Editing an antibody against a bacterial PC4 domain protein

The target is a bacterial transcriptional coactivator p15 (PC4) C-terminal domain-containing protein: MAEFTFNIEEHLLTLSENDKGWTKELNRVSFNGAEAKWDIRTWSPDHTKMGKGITLTNEEFKTILDAFRK

The starting binder is an antibody Fv: VH: EVQLVESGGGLVQPGGSLRLSCAASGFTYSYINMHWVRQAPGKGLEWVASIYSSIDLTSYADSVKGRFTISADTSKNTAYLQMNSLRAEDTAVYYCARHEYKRISGYSIAVRFGYWGQGTLVTVSS VL: DIQMTQSPSSLSASVGDRVTITCRASQSIFSDLAWYQQKPGKAPKLLIYSASRLQSGVPSRFSGSRSGTDFTLTISSLQPEDFATYYCQQYLFLNTFGQGTKVEIK

A model of the two together, with the target as the first chain:
Amino acid sequence: MAEFTFNIEEHLLTLSENDKGWTKELNRVSFNGAEAKWDIRTWSPDHTKMGKGITLTNEEFKTILDAFRK
Amino acid sequence: EVQLVESGGGLVQPGGSLRLSCAASGFTYSYINMHWVRQAPGKGLEWVASIYSSIDLTSYADSVKGRFTISADTSKNTAYLQMNSLRAEDTAVYYCARHEYKRISGYSIAVRFGYWGQGTLVTVSS
Amino acid sequence: DIQMTQSPSSLSASVGDRVTITCRASQSIFSDLAWYQQKPGKAPKLLIYSASRLQSGVPSRFSGSRSGTDFTLTISSLQPEDFATYYCQQYLFLNTFGQGTKVEIK
């Protein structure tokens, strides 16, 4: 039962794509059913495999946005 | 199941204002992505505005910037489009749309505009 | 701004024909492209997302492909219910729809 799961609840932006079709994306991701966070991470073409990434809370992401909206 | 229902369309004079609502059901209020797409009679689809309410991110087509405002009330699962300074070329059916979440083998991904409302007609009479 | 050039603007075809509709993006959009079908008086219906992925409930005769900034929707064997207007949509930056392709069945 207790298996690792993830849900890409929102796709906001594709940042890059490599020769093998892996993308770096900004998504809203829920890990193991937890409340989703913003996530910058590489993904396999079919999105079944994830690479390294970093998560951001809504507040952290808003801070980034607010710094650059002007 | 997600359902989207638009309301607030009608006849309005040039220079007037109108507020459209898009009531959504079947998803949590912890975040809302909502998009307005319009279609003038006999014409193609034109994206109008988008909101991601959890981060206060809004965006607008150039044709409506400064005149239209998109907003959301997460407690009501409802998005709004406030339309000011209306012009004849704003005459269209206005659809609200939302991403669909597709489940794939132990995970899900968001896909573009998988859910659409029925549309509400806005007529700006000359 | 990202522009989507869709062609043709209309076409007529017979039941059973292979139909191809194209969209070209003015710059790279990766695979951030969707295809929609719209029948008269109805809201659009999503067919293809991520350039080539088939939406649930869409018949397998529909397919999408990408070559660089050129994107193609193919209907392998046209059916009477496929009479509709088809739109591409880029969603890399903001959203831009192509002008549409009206498919008429002879």

The site follows the target's strand residues from F6 to E17. The heavy chain's CDR-H3 loop lies along target F6 to H11, CDR-H2 reaches toward target W38 and a nearby helix, and the light chain covers target T14 to E17. Numbering is sequential along each chain, and binder residues are marked heavy or light. All structures and binding effects here are computed, not measured.

After heavy N33I and S54E, does the antibody bind more or less tightly? Heavy N33 hydrogen-bonds to target E10, while heavy S54 only grazes target R28, W38 and N58. Apparently neither: predicted binding is about level, so the starting design stays. The isoleucine rests against target E10 and the glutamate hydrogen-bonds to target N58, perhaps offsetting the lost bond.

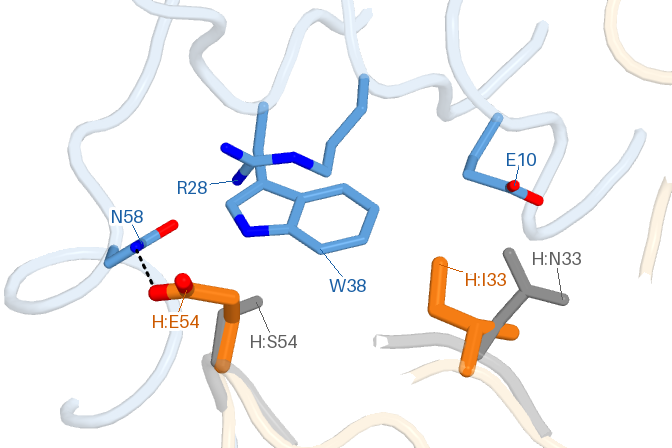
Heavy N33I and S54E near target E10 and N58, with old side chains gray, new ones orange and target residues blue. Here and below, any dashes link polar atoms that lie close in one sampled model; the text goes by what most predictions agree on, which may be fewer bonds.

Could heavy R103T and S108N boost binding? Both original residues hydrogen-bond to target N7, and the serine also pairs backbones with target I8. No, predicted binding drops. The asparagine keeps most of the serine's contacts but loses its backbone bond to target N7, and the threonine makes no lasting contact. A looser hold on this strand may be responsible.

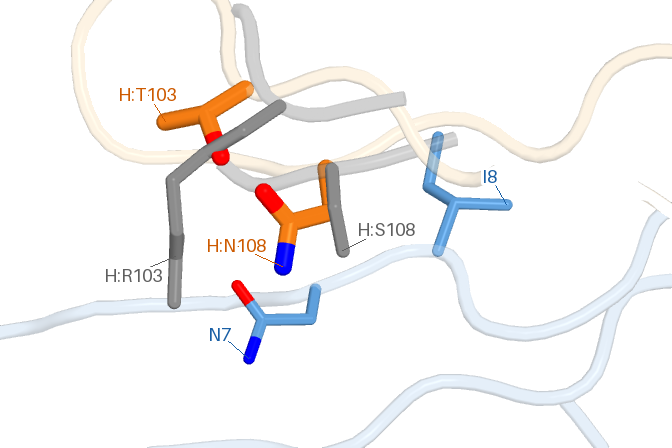
Heavy R103T and S108N beside target N7 and I8.

Suppose those same partners of target N7 change through heavy R103L and S108Y. Would that be an upgrade? No, it is a large predicted downgrade. The mutant has no reliable modelled placement to inspect, though leucine's side chain cannot hydrogen-bond and tyrosine may be too bulky beside the strand.

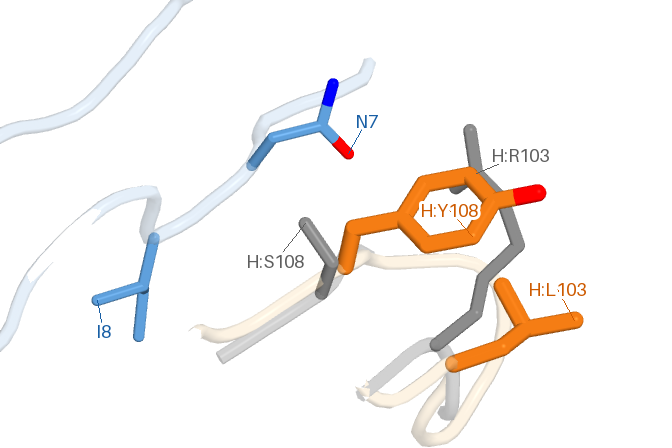
Heavy R103L and S108Y with target N7 and I8.

Does a mutant with heavy S54V and I55T outperform the best design so far? The serine is peripheral, while the isoleucine nestles against target W38, F61 and L65. No, it is predicted to underperform. Threonine retains only target W38, and heavy D56 loses its salt bridge to target K62. A smaller, more polar side chain probably covers this greasy patch poorly.

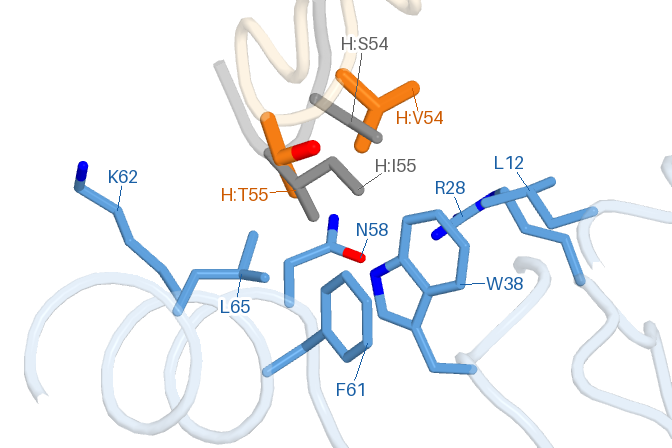
Heavy S54V and I55T near target W38, F61 and L65.

With heavy I109V, heavy A110F and light F30L, is binding tighter or looser? The heavy residues lie along target I8, the alanine also touching target E10, and light F30 spans target T14 to E17. Much looser, the prediction suggests. No dependable pose emerges, so the cause is unclear, but phenylalanine could crowd the spot where alanine pairs with the target's backbone.

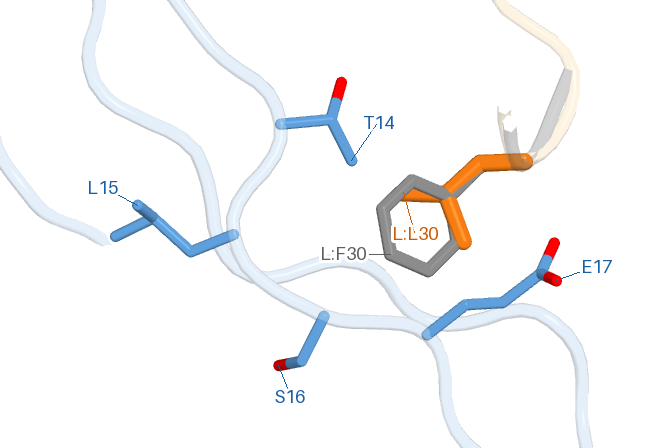
Light F30L laid onto the earlier design's pose, beside target T14 to E17.

Could heavy S54T and light L92I strengthen binding? The serine skims target R28, W38 and N58, and the leucine leans on target T14. No, binding is expected to weaken. Both replacements make only glancing contact, while heavy Y31 leaves target R28 and heavy I55 leaves target L65. Branching close to the backbone may shift the fit.

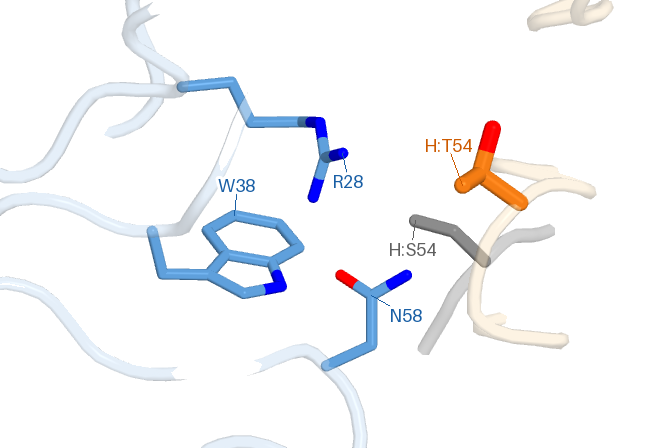
Heavy S54T near target R28, W38 and N58.

Suppose heavy I109M and A110M replace the residues lying against target I8 and E10. Is that an upgrade? No, more of a wash in the prediction. Heavy M109 has no stable contact, and heavy M110 loses the backbone pairing but packs against target E10 and H11, which may compensate. Neither edit is kept.

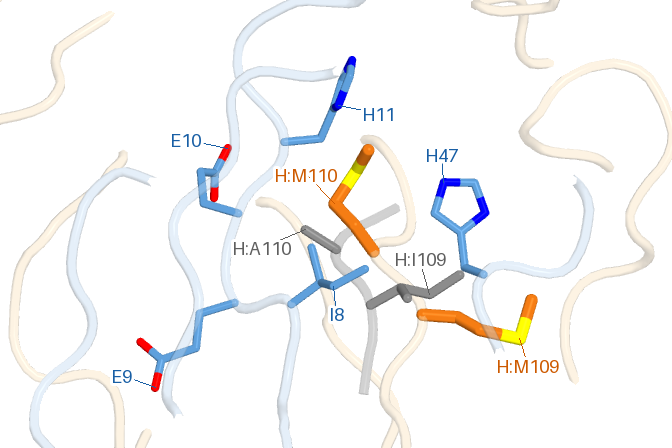
Heavy I109M and A110M with target I8, E10 and H11.

Do heavy S54Q, I55D and H99N beat the best design so far? The serine borders the hydrophobic patch, the isoleucine covers it, and the histidine hydrogen-bonds to target E10. No, predicted binding is weaker. Heavy N99 still bonds to target E10, but heavy D55 trades its packing for a hydrogen bond to target W38, and the salt bridge to target K62 disappears. Placing a charge against that patch is probably costly.

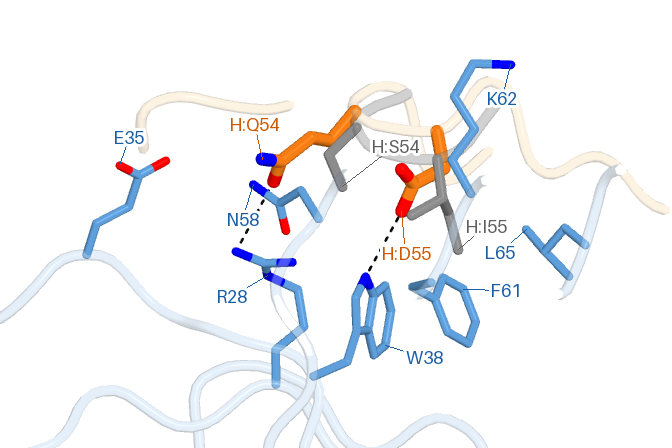
Heavy S54Q and I55D near target W38, F61 and L65.

After heavy D56I and I109L, is the hold stronger or weaker? The aspartate pairs with target K62 and makes a backbone hydrogen bond to target R69, while the isoleucine touches target I8. Weaker, according to the computation. Heavy L109 keeps its packing and adds a backbone bond to target I8, but heavy I56 finds no steady partner. Losing the aspartate's contacts seems the likelier cause.

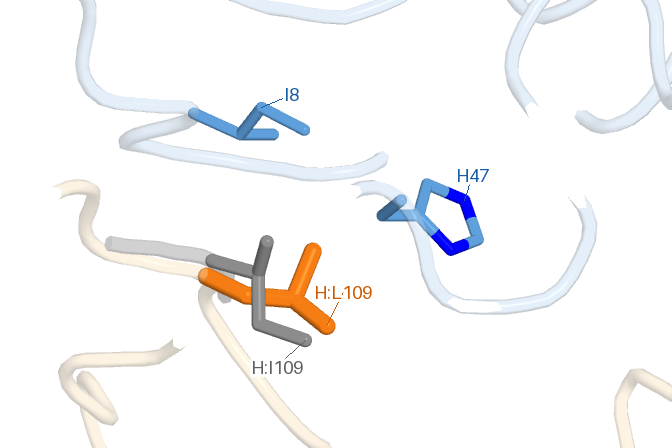
Heavy I109L with target I8 and H47.

Could heavy D56G, heavy S108T and light F30Y improve binding? The original residues engage target K62, target N7 and I8, and target T14 to E17, respectively. No, modelled binding declines. Glycine gives up the salt bridge, threonine loses the backbone bond to target N7, and tyrosine misses target L15. Any of these losses could contribute.

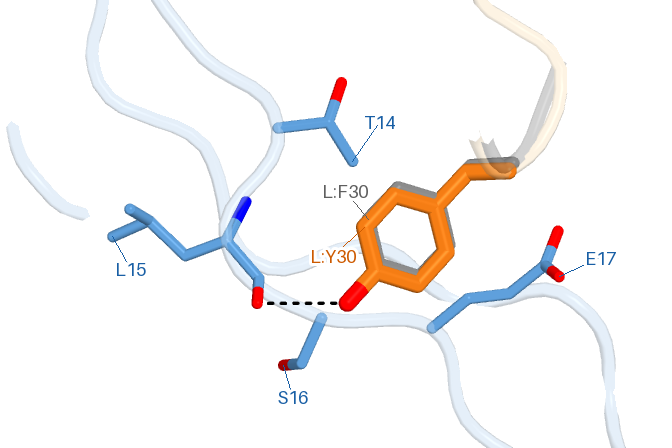
Light F30Y beside target T14 to E17.

Suppose heavy I55N and I109L replace the isoleucines on the hydrophobic patch and target I8. Would binding benefit? No, this is a predicted downgrade. The asparagine merely brushes target R28 and W38, the leucine moves to target H47, and heavy D56 loses its partners. New contacts elsewhere, including heavy S54 with target R28, apparently cannot make up for uncovering the patch.

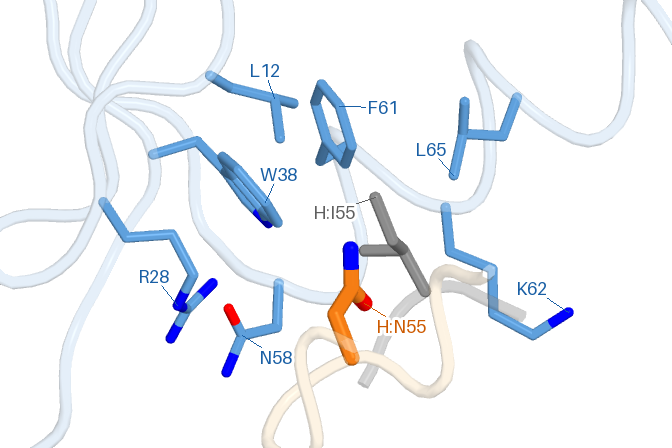
Heavy I55N near target R28, W38, F61 and L65.

Does a mutant with heavy S54T, light L92R and light N95F outperform the best design so far, still the starting antibody? The serine grazes the target, the leucine touches target T14, and the asparagine has no regular contact. Yes, it is predicted to bind better, and all three edits carry forward. Heavy Y29 gains packing against target E9, but the new residues hardly touch the target, so their contacts do not explain the gain. Heavy S54T also appears in an earlier, weaker mutant, which hints at a role for the light edits without isolating it.

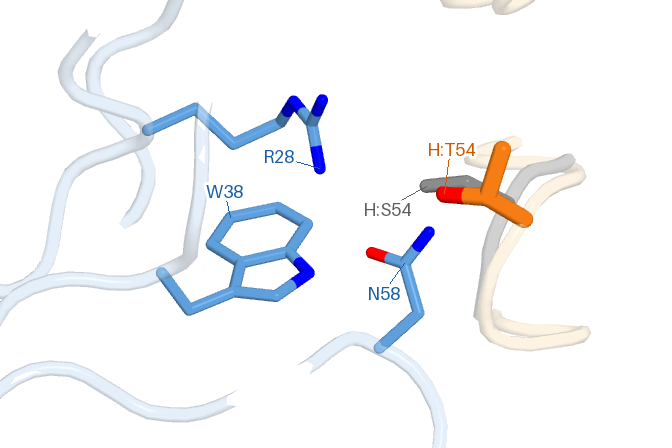
Heavy S54T with target R28, W38 and N58.

After heavy S105P and I109R, does this new design bind more or less tightly? The serine has no settled contact, and the isoleucine now rests on target H47. More tightly, the prediction says, and both edits are kept. Arginine also lies against target H47, while proline stays clear of the target. Proline may stiffen the loop, and arginine may suit the acidic surroundings, but their contributions cannot be separated.

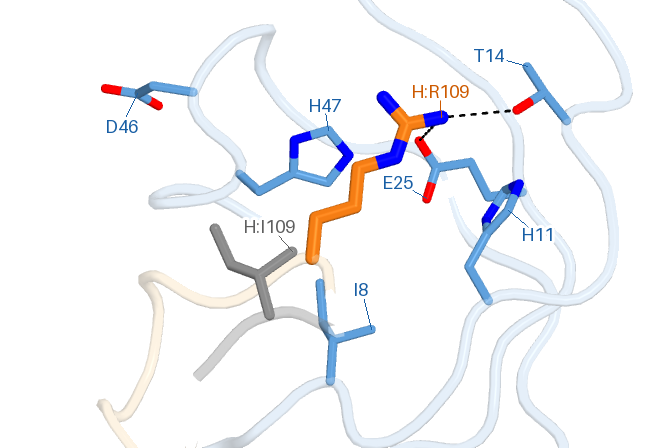
Heavy I109R among target I8, E25, D46 and H47.

Could heavy E100R and Y107G boost binding? The glutamate has no steady partner on the target, and the tyrosine sits against target T48. Yes, predicted binding rises, and both edits carry forward. The arginine makes no lasting contact and the glycine only skims target F6 and N7. However, heavy I104 now packs against target F6 and H47, and heavy Y101 bonds to the backbone of target E9. Glycine may let the loop resettle, and the charge reversal may favor the acidic strand.

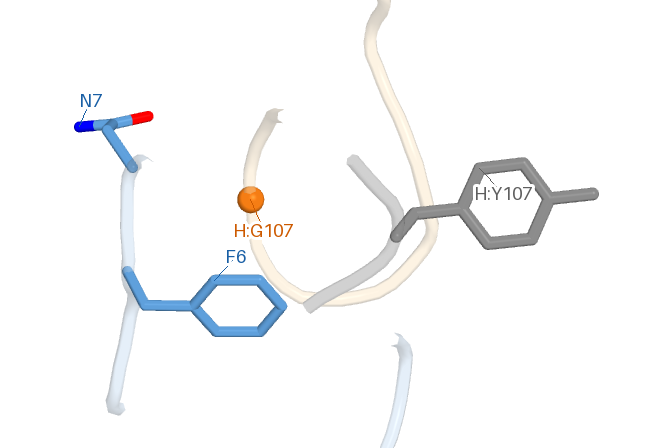
Heavy Y107G near target F6 and N7, with the old binder laid onto the new pose.

Suppose heavy H99E, heavy I104Y and light R92N go in. The histidine hydrogen-bonds to target E9 and E10, the isoleucine touches target F6 and H47, and the arginine brushes target L13 and T14. Would that be an upgrade? No, it is a steep predicted downgrade. Heavy E99 puts a negative charge beside target E10, heavy Y104 loses the packing, and light N92 remains marginal. Repulsion and lost packing are both plausible causes.

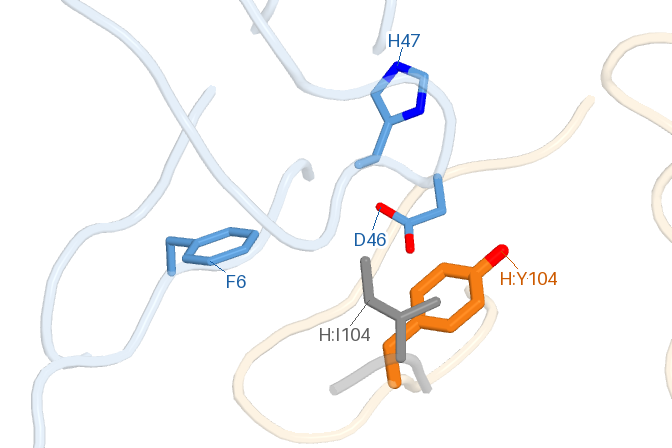
Heavy I104Y with target F6, D46 and H47.

The best design overall carries heavy S54T, E100R, S105P, Y107G and I109R, plus light L92R and N95F. It has a confidently modelled interface and is predicted to bind far better than the start: VH: EVQLVESGGGLVQPGGSLRLSCAASGFTYSYINMHWVRQAPGKGLEWVASIYSTIDLTSYADSVKGRFTISADTSKNTAYLQMNSLRAEDTAVYYCARHRYKRIPGGSRAVRFGYWGQGTLVTVSS VL: DIQMTQSPSSLSASVGDRVTITCRASQSIFSDLAWYQQKPGKAPKLLIYSASRLQSGVPSRFSGSRSGTDFTLTISSLQPEDFATYYCQQYRFLFTFGQGTKVEIK

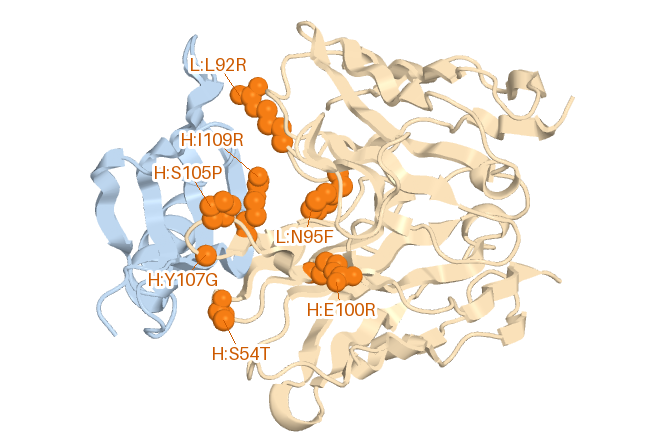
The final complex, with the target pale blue, the binder pale orange and the changed side chains as orange spheres.

The predictions favor a binder that surrounds target E9 and E10 with hydrogen-bond donors and positive charge, here heavy Y31, N33, H99, Y101 and R112. Small residues at heavy G106, S108 and A110 pair backbones with target F6 and I8, while heavy I104, P105 and R109 pack around target H47 and T48. Hydrophobic heavy I55 covers target W38, F61 and L65. Light F30 lays an aromatic ring along target T14 to E17, supported by a hydrogen bond from light D32 and a salt bridge from light R66.

Because every mutant combines edits, lessons about single positions remain inferences. Mutants replacing heavy D56 fare worse, although its salt bridge is absent from the final model. The predictions argue most clearly against polar residues at heavy 55, bulky rings at heavy 104, 108 or 110, and an acid at heavy 99 facing target E10.